Designing a minibinder for the acetolactate synthase small subunit

The target is the acetolactate synthase small subunit from Kytococcus.

Target sequence: MKRHALSVTAENHPGVLTKVCGLFATRDANIQYLAAAPTLQKGVSHMTIVVRANDQFDVEDLITHVEQVPHVVAVEAIDDVDAVATELQTTADRAPRTVGSLTQRAF

Starting binder sequence: SSDEVDLVVEEDDDEINVYVELDDRDGAVDILQVLLSVAEENRDYAEIERILLSEDDDGNYNIYMKLVRTDKKSSNFVIDLFRYLQ

The predicted pose of the binder on its target:
């Protein structure tokens, strides 16, 4: 399996992020990292996604479909996947977490 | 239902922080989509500031979502979340 990294810039509109995530899910791409946050431009957010996929995965087809989602501004493949994955791992390691075991069951 | 999902919600006047851990990839994507749907229904009261999904070395999936409240009135986020998970 190989890794691919995408940078997605989108306007803040209902359902945009959900639609983009759905496109990854329908293509048997396993999301390893997903990070999304607002940018300094009001109403615009940025998302970085790292996926693992098999050799049949067509990243260019995925980019084309993500670009067609209304309110998506730009989609770029990121060449240095290892650098992006390392950055996202560092971000994930710094994410707030409770100390010790704190568990709430929804079911 | 398996109790393989650990979910914590912390809410105060300024922000909502959601933490999810589970060992099922398909479940993690499903939970992320539920969280996104609940955030959408609560757009008048809070905005997403950050989403992180990651797979750790043990094969567990971690989701962190932070919302910043834009209205200090009561929100339905926690109630809506548990309704979706039922």
């Amino acid at each position: 399996m190989k890794r691919h990294a995408l940078s997605v810039t989108a306007e803040n509109h209902p359902g945009v992020l959900t639609k983009v995530c759905g496109l990854f899910a329908t293509r048997d791409a396993n999301i390893q990292y997903l990070a999304a946050a607002p940018t300094l431009q009001k109403g615009v957010s940025h998302m970085t996604i790292v996926v693992r996929a098999n050799d049949q995965f067509d990243v260019e087809d995925l980019i084309t479909h993500v670009e067609q989602v209304p309110h998506v501004v730009a989609v770029e493949a990121i060449d240095d996947v290892d650098a992006v994955a390392t950055e996202l791992q560092t971000t994930a390691d710094r994410a707030p977490r409770t100390v010790g075991s704190l568990t709430q069951r929804a079911f | 239902s398996s109790d393989e999902v650990d979910l914590v919600v912390e809410e105060d006047d300024d922000e909502i922080n959601v933490y999810v851990e589970l060992d099922d990839r398909d479940g993690a994507v499903d939970i992320l989509q539920v969280l996104l749907s609940v955030a959408e229904e609560n757009r008048d009261y809070a905005e997403i500031e950050r989403i992180l999904l990651s797979e750790d070395d043990d094969g567990n999936y971690n989701i962190y979502m932070k919302l910043v409240r834009t209205d200090k009135k009561s929100s339905n986020f926690v109630i809506d979340l548990f309704r979706y998970l039922q």

Every structure and outcome here is computed, and nothing has been measured.

Step 1. Swapping in Arg43Gly is predicted to leave the binder about equally good. In a binder loop, Arg43 only grazes the target's Pro14, and glycine makes no lasting contact, so there seems little to lose. The starting sequence remains the working design.

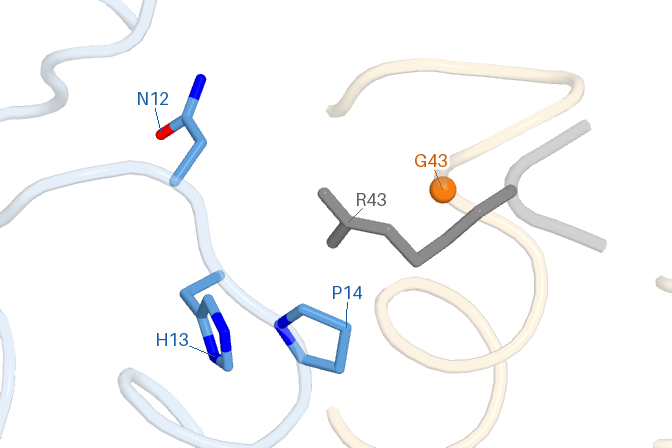
Arg43Gly beside the target's Asn12, His13 and Pro14, with the old side chain gray, the new one orange and target residues blue. In every panel, a dashed line is a polar contact in that particular model; only those that persist from model to model count as bonds in the text.

Step 2. Checked in silico, Asn62His looks like an upgrade. Asn62, on the binder's fourth strand, has no persistent target contact, whereas histidine rests against Arg97 in a target loop. Its ring may offer a useful surface for the long arginine side chain. His62 joins the working design.

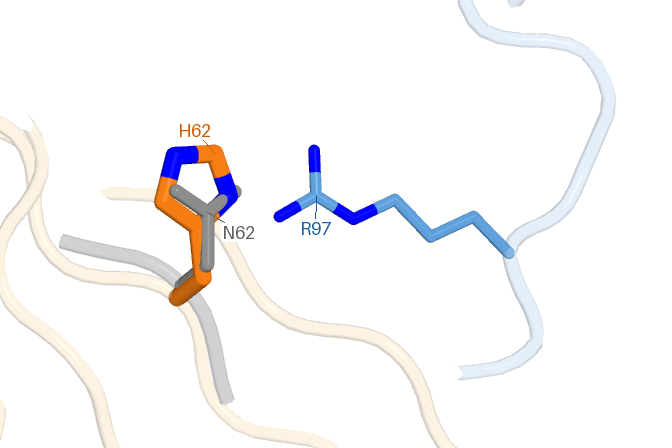
Asn62His with the target's Arg97.

Step 3. For the Ile51Ala variant, predicted affinity falls. On the binder's third strand, both residues form a backbone hydrogen bond with the target's Ala36, but only isoleucine also packs against it. A new contact between binder Leu32 and target Leu34 does not make up the difference. A methyl group is probably too small here, and Ile51 stays.

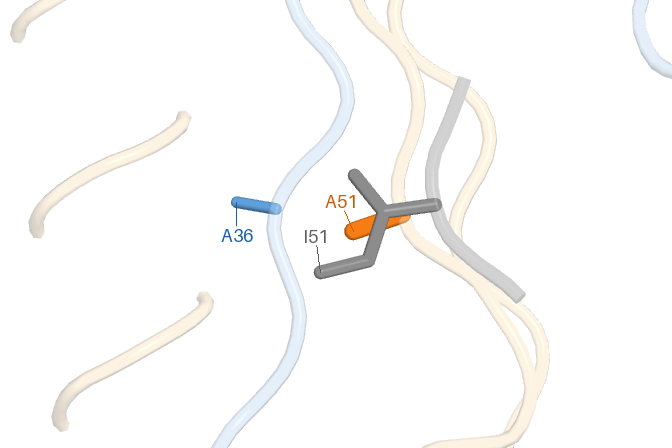
Ile51Ala near the target's Ala36, with the old binder laid onto the new pose.

Step 4. Swapping in Glu10Thr gives a weaker predicted binder. Glu10, on the binder's first strand, brushes the target's Thr98, while threonine sits against Gly100 instead. Binder Tyr19 also loses its contact with Thr98, so the shorter side chain may change how this target loop settles. We keep Glu10.

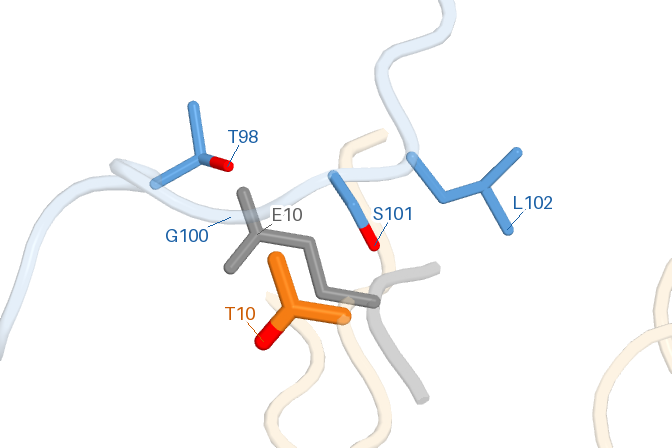
Glu10Thr beside the target's Thr98, Gly100, Ser101 and Leu102.

Step 5. In silico, Arg43Lys looks like a downgrade. In the current model, binder Arg43 lies against the target's Pro14, which lysine scarcely reaches. Positive charge alone is evidently not enough, and the mutation is dropped.

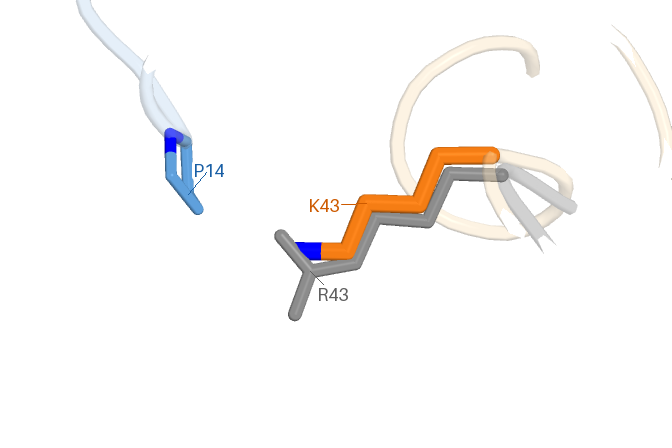
Arg43Lys with the target's Pro14.

Step 6. For Arg43Glu, computed affinity falls. Glutamate likewise reduces the contact with target Pro14 to a light touch. Since both charges do worse, losing arginine's packing is a plausible cause. Yet glycine was tolerated before His62 was added, so the contacts do not fully explain this position. Arg43 stays.

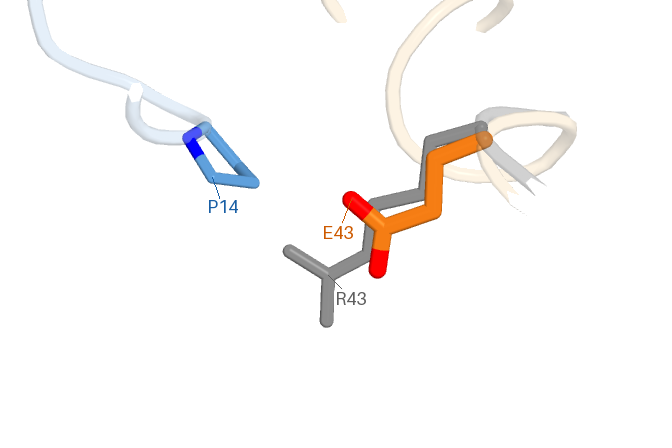
Arg43Glu with the target's Pro14.

Step 7. Swapping in Gln33Thr should leave the binder about as good, by prediction. Gln33, on the binder's first helix, skims the target's helical residues Thr18, Cys21 and Gly22, and threonine skims only Thr18. Binder Tyr19 loses contact with target Thr98, and binder Arg25 loses its hydrogen bond to target Asn30, without evident cost. The working design is unchanged.

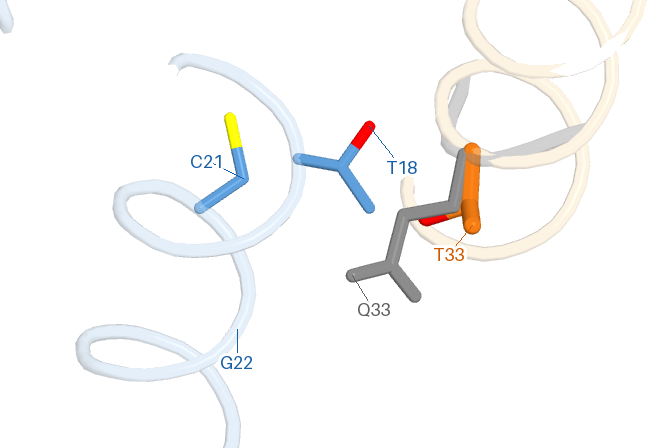
Gln33Thr facing the target's Thr18, Cys21 and Gly22.

Step 8. Checked computationally, Leu53Phe looks like an improvement. Leu53, on the binder's third strand, touches the target's Ile31 and forms a backbone hydrogen bond with its Leu34. Phenylalanine keeps both and also packs against Leu34, while binder Leu36 gains contact with target Cys21. The larger ring probably fills this hydrophobic patch better. Phe53 is carried forward.

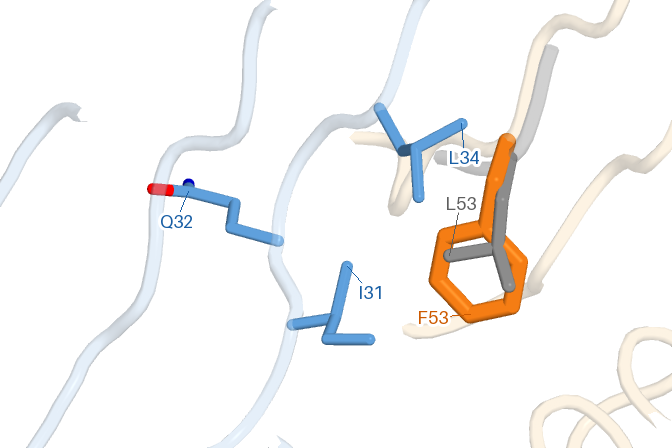
Leu53Phe with the target's Ile31, Gln32 and Leu34.

Step 9. For Ile51Val, predicted affinity stays level. Binder Ile51 now rests against the target's Leu34 and Ala36, and valine retains only the backbone hydrogen bond to Ala36. Binder Leu36 also parts from target Cys21. The contacts do not show why valine is tolerated when alanine was not, though its branched shape suits a strand. We retain Ile51.

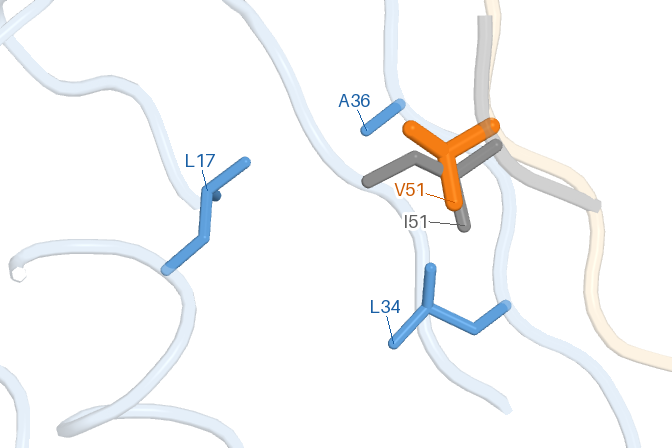
Ile51Val near the target's Leu17, Leu34 and Ala36.

Step 10. Swapping in Lys66Leu gives an equally good binder in the model. Neither side chain, on the binder's fourth strand, keeps up a contact with the target, which may be why trading a charge for a hydrophobic group matters so little. Lys66 stays.

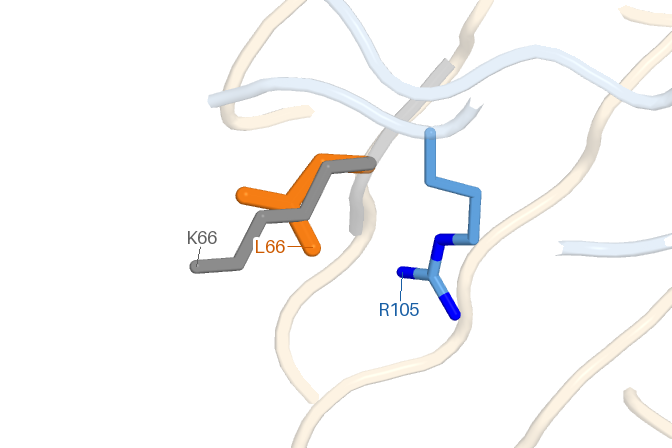
Lys66Leu with the target's Arg105.

Step 11. In silico, Phe53Ile looks like a large downgrade. Isoleucine keeps the backbone hydrogen bond and packing with target Leu34 but loses target Ile31, which both leucine and phenylalanine reach. A new hydrogen bond from binder His62 to target Arg97 does not compensate. Reach and shape appear to matter beyond hydrophobicity, with a side chain branched next to the backbone fitting poorly. We keep Phe53.

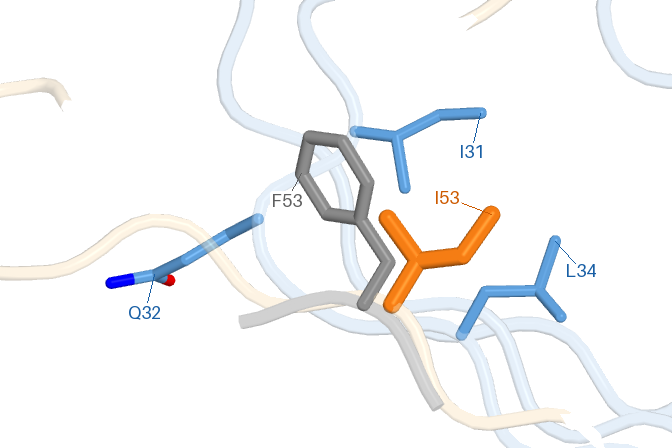
Phe53Ile with the target's Ile31, Gln32 and Leu34.

Step 12. For the Arg25Tyr variant, predicted affinity rises. Arg25, on the binder's first helix, touches and hydrogen-bonds to the target's Asn30. Tyrosine gives up that bond but lies against both Asn30 and Ile31 and hydrogen-bonds to the Ile31 backbone. Binder Glu10 also gains packing with target Thr98. A ring tipped with a hydroxyl likely suits this strand edge, which offers both nonpolar surface and a backbone partner. Tyr25 enters the working design.

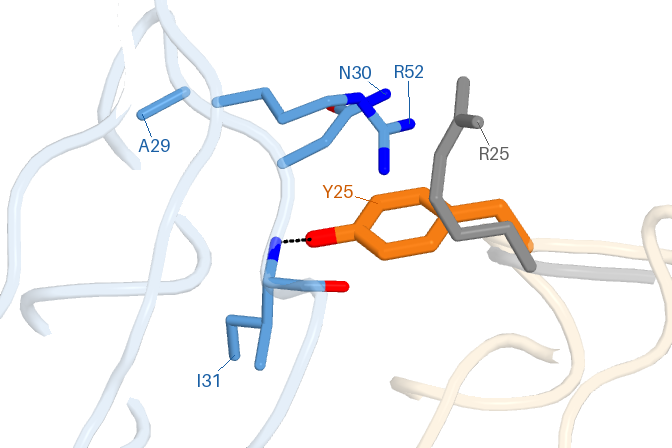
Arg25Tyr beside the target's Ala29, Asn30, Ile31 and Arg52.

Step 13. Swapping in Val8Ser leaves predicted binding much the same. Val8, on the binder's first strand, makes only glancing contacts between target Thr98 and Thr103. Serine settles against target Thr98 and Val99, while binder Glu10 stops packing against Thr98. The gain and loss may cancel, and Val8 stays.

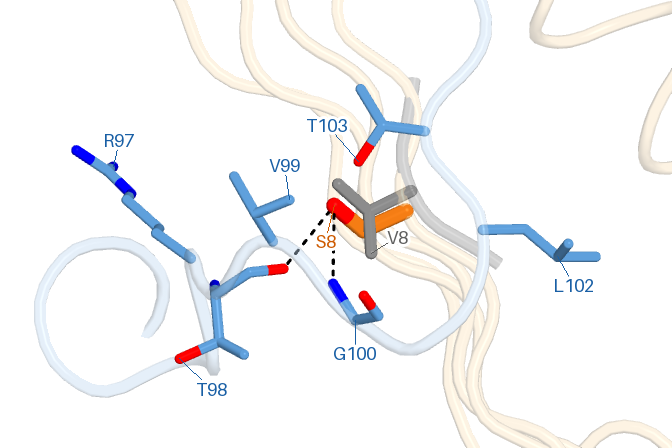
Val8Ser along the target's Arg97 to Gly100, Leu102 and Thr103.

Step 14. Checked in silico with Tyr25 now present, Ile51Val looks like a wash. Valine again keeps the backbone hydrogen bond to target Ala36 and gives up packing with Leu34 and Ala36. This time binder Leu36 gains contact with target Thr18. Valine seems an adequate substitute in both backgrounds, but Ile51 remains.

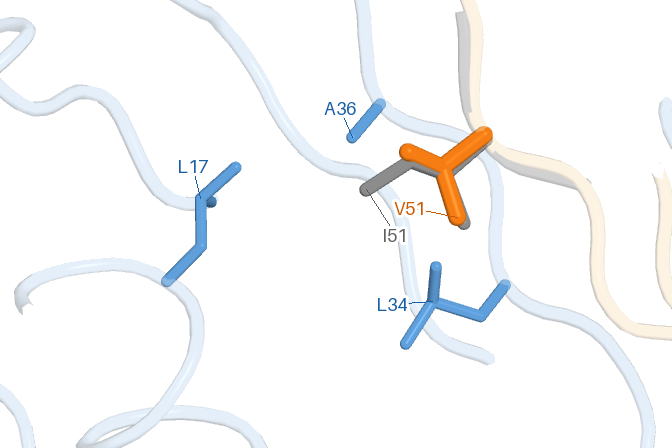
Ile51Val with the target's Leu17, Leu34 and Ala36.

Step 15. For Tyr19Phe, computed affinity holds level. Tyr19, on the binder's second strand, leans on the target's Arg97, whereas phenylalanine contacts the flanking Pro96 and Thr98. The hydroxyl appears dispensable when a ring still meets this loop. The mutation is not adopted.

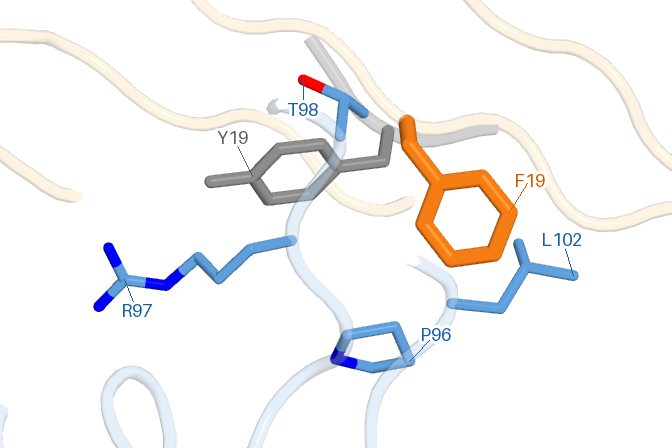
Tyr19Phe near the target's Pro96, Arg97, Thr98 and Leu102.

Step 16. Swapping in Leu7Ile is expected to leave the binder just as good. Leu7, on the binder's first strand, lightly touches target Thr103 and Gln104, and isoleucine brushes only Gln104. So marginal a contact probably cannot distinguish the isomers. Leu7 stays.

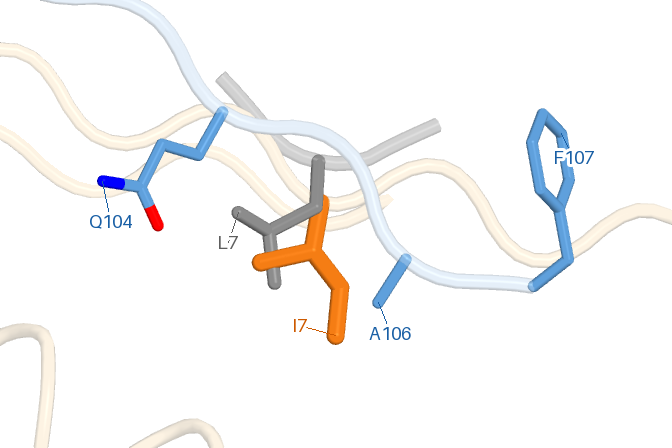
Leu7Ile beside the target's Gln104, Ala106 and Phe107.

Step 17. In silico, Glu10Lys looks like an even trade. Binder Glu10 now hydrogen-bonds to target Thr98 and packs against Thr98 and Gly100, while lysine only grazes Thr98, Ser101 and Leu102. Binder Tyr19 gains a hydrogen bond to target Arg97, perhaps offsetting the loss. Given the threonine result, length may matter more than charge here, although the backgrounds differ. We keep Glu10.

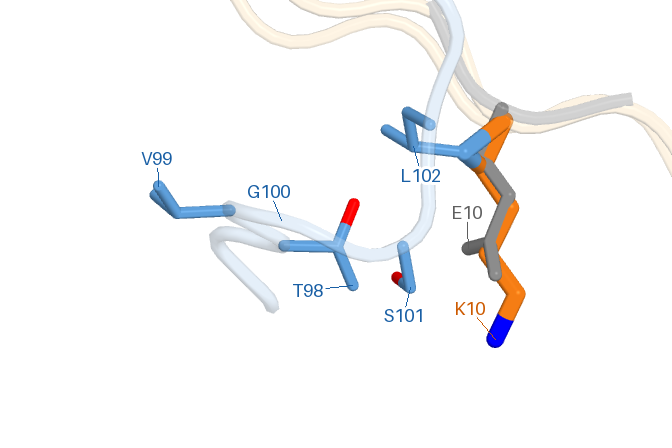
Glu10Lys along the target's Thr98 to Leu102.

The best design is the one reached in step 12, carrying Arg25Tyr, Leu53Phe and Asn62His. It is predicted to bind far better than the start, with a confidently modelled interface.

Final binder sequence: SSDEVDLVVEEDDDEINVYVELDDYDGAVDILQVLLSVAEENRDYAEIERILFSEDDDGNYHIYMKLVRTDKKSSNFVIDLFRYLQ

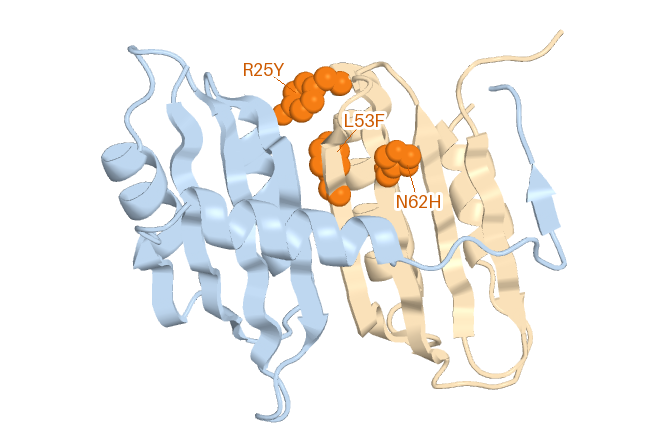
The final complex, with the target pale blue, the binder pale orange and side chains that differ from the start as orange spheres.

The predictions favor a binder built around strand pairing. Binder positions 51, 53 and 55 form backbone hydrogen bonds with target Ala36, Leu34 and Gln32. Alongside them, binder Leu52 meets target Ala35 and Thr91, binder Ser54 meets target Tyr33, and binder Glu55 forms a salt bridge with target Arg52. The clearest preferences center on target Ile31, with phenylalanine at binder position 53 and tyrosine at 25. Position 51 does well with isoleucine or valine.

Around this core, binder Leu36 covers target Leu17 and Cys21, and binder Glu40 and Arg43 meet target Pro14. The target's loop from Ala95 to Gly100 is met by binder Tyr64, an aromatic ring at 19 and a long polar side chain at 10. Histidine is favored at 62, although its contact with target Arg97 is not a firm feature of the final model. Binder Val9, Val78, Phe82 and Leu85 hold the target's tail from Leu102 to Phe107, but these positions were not varied.

The predictions argue most strongly against isoleucine at binder position 53, and also against alanine at 51, threonine at 10, and lysine or glutamate at 43. The substitutions tried at the lightly engaged or noncontacting positions 7, 8, 33 and 66 make little predicted difference.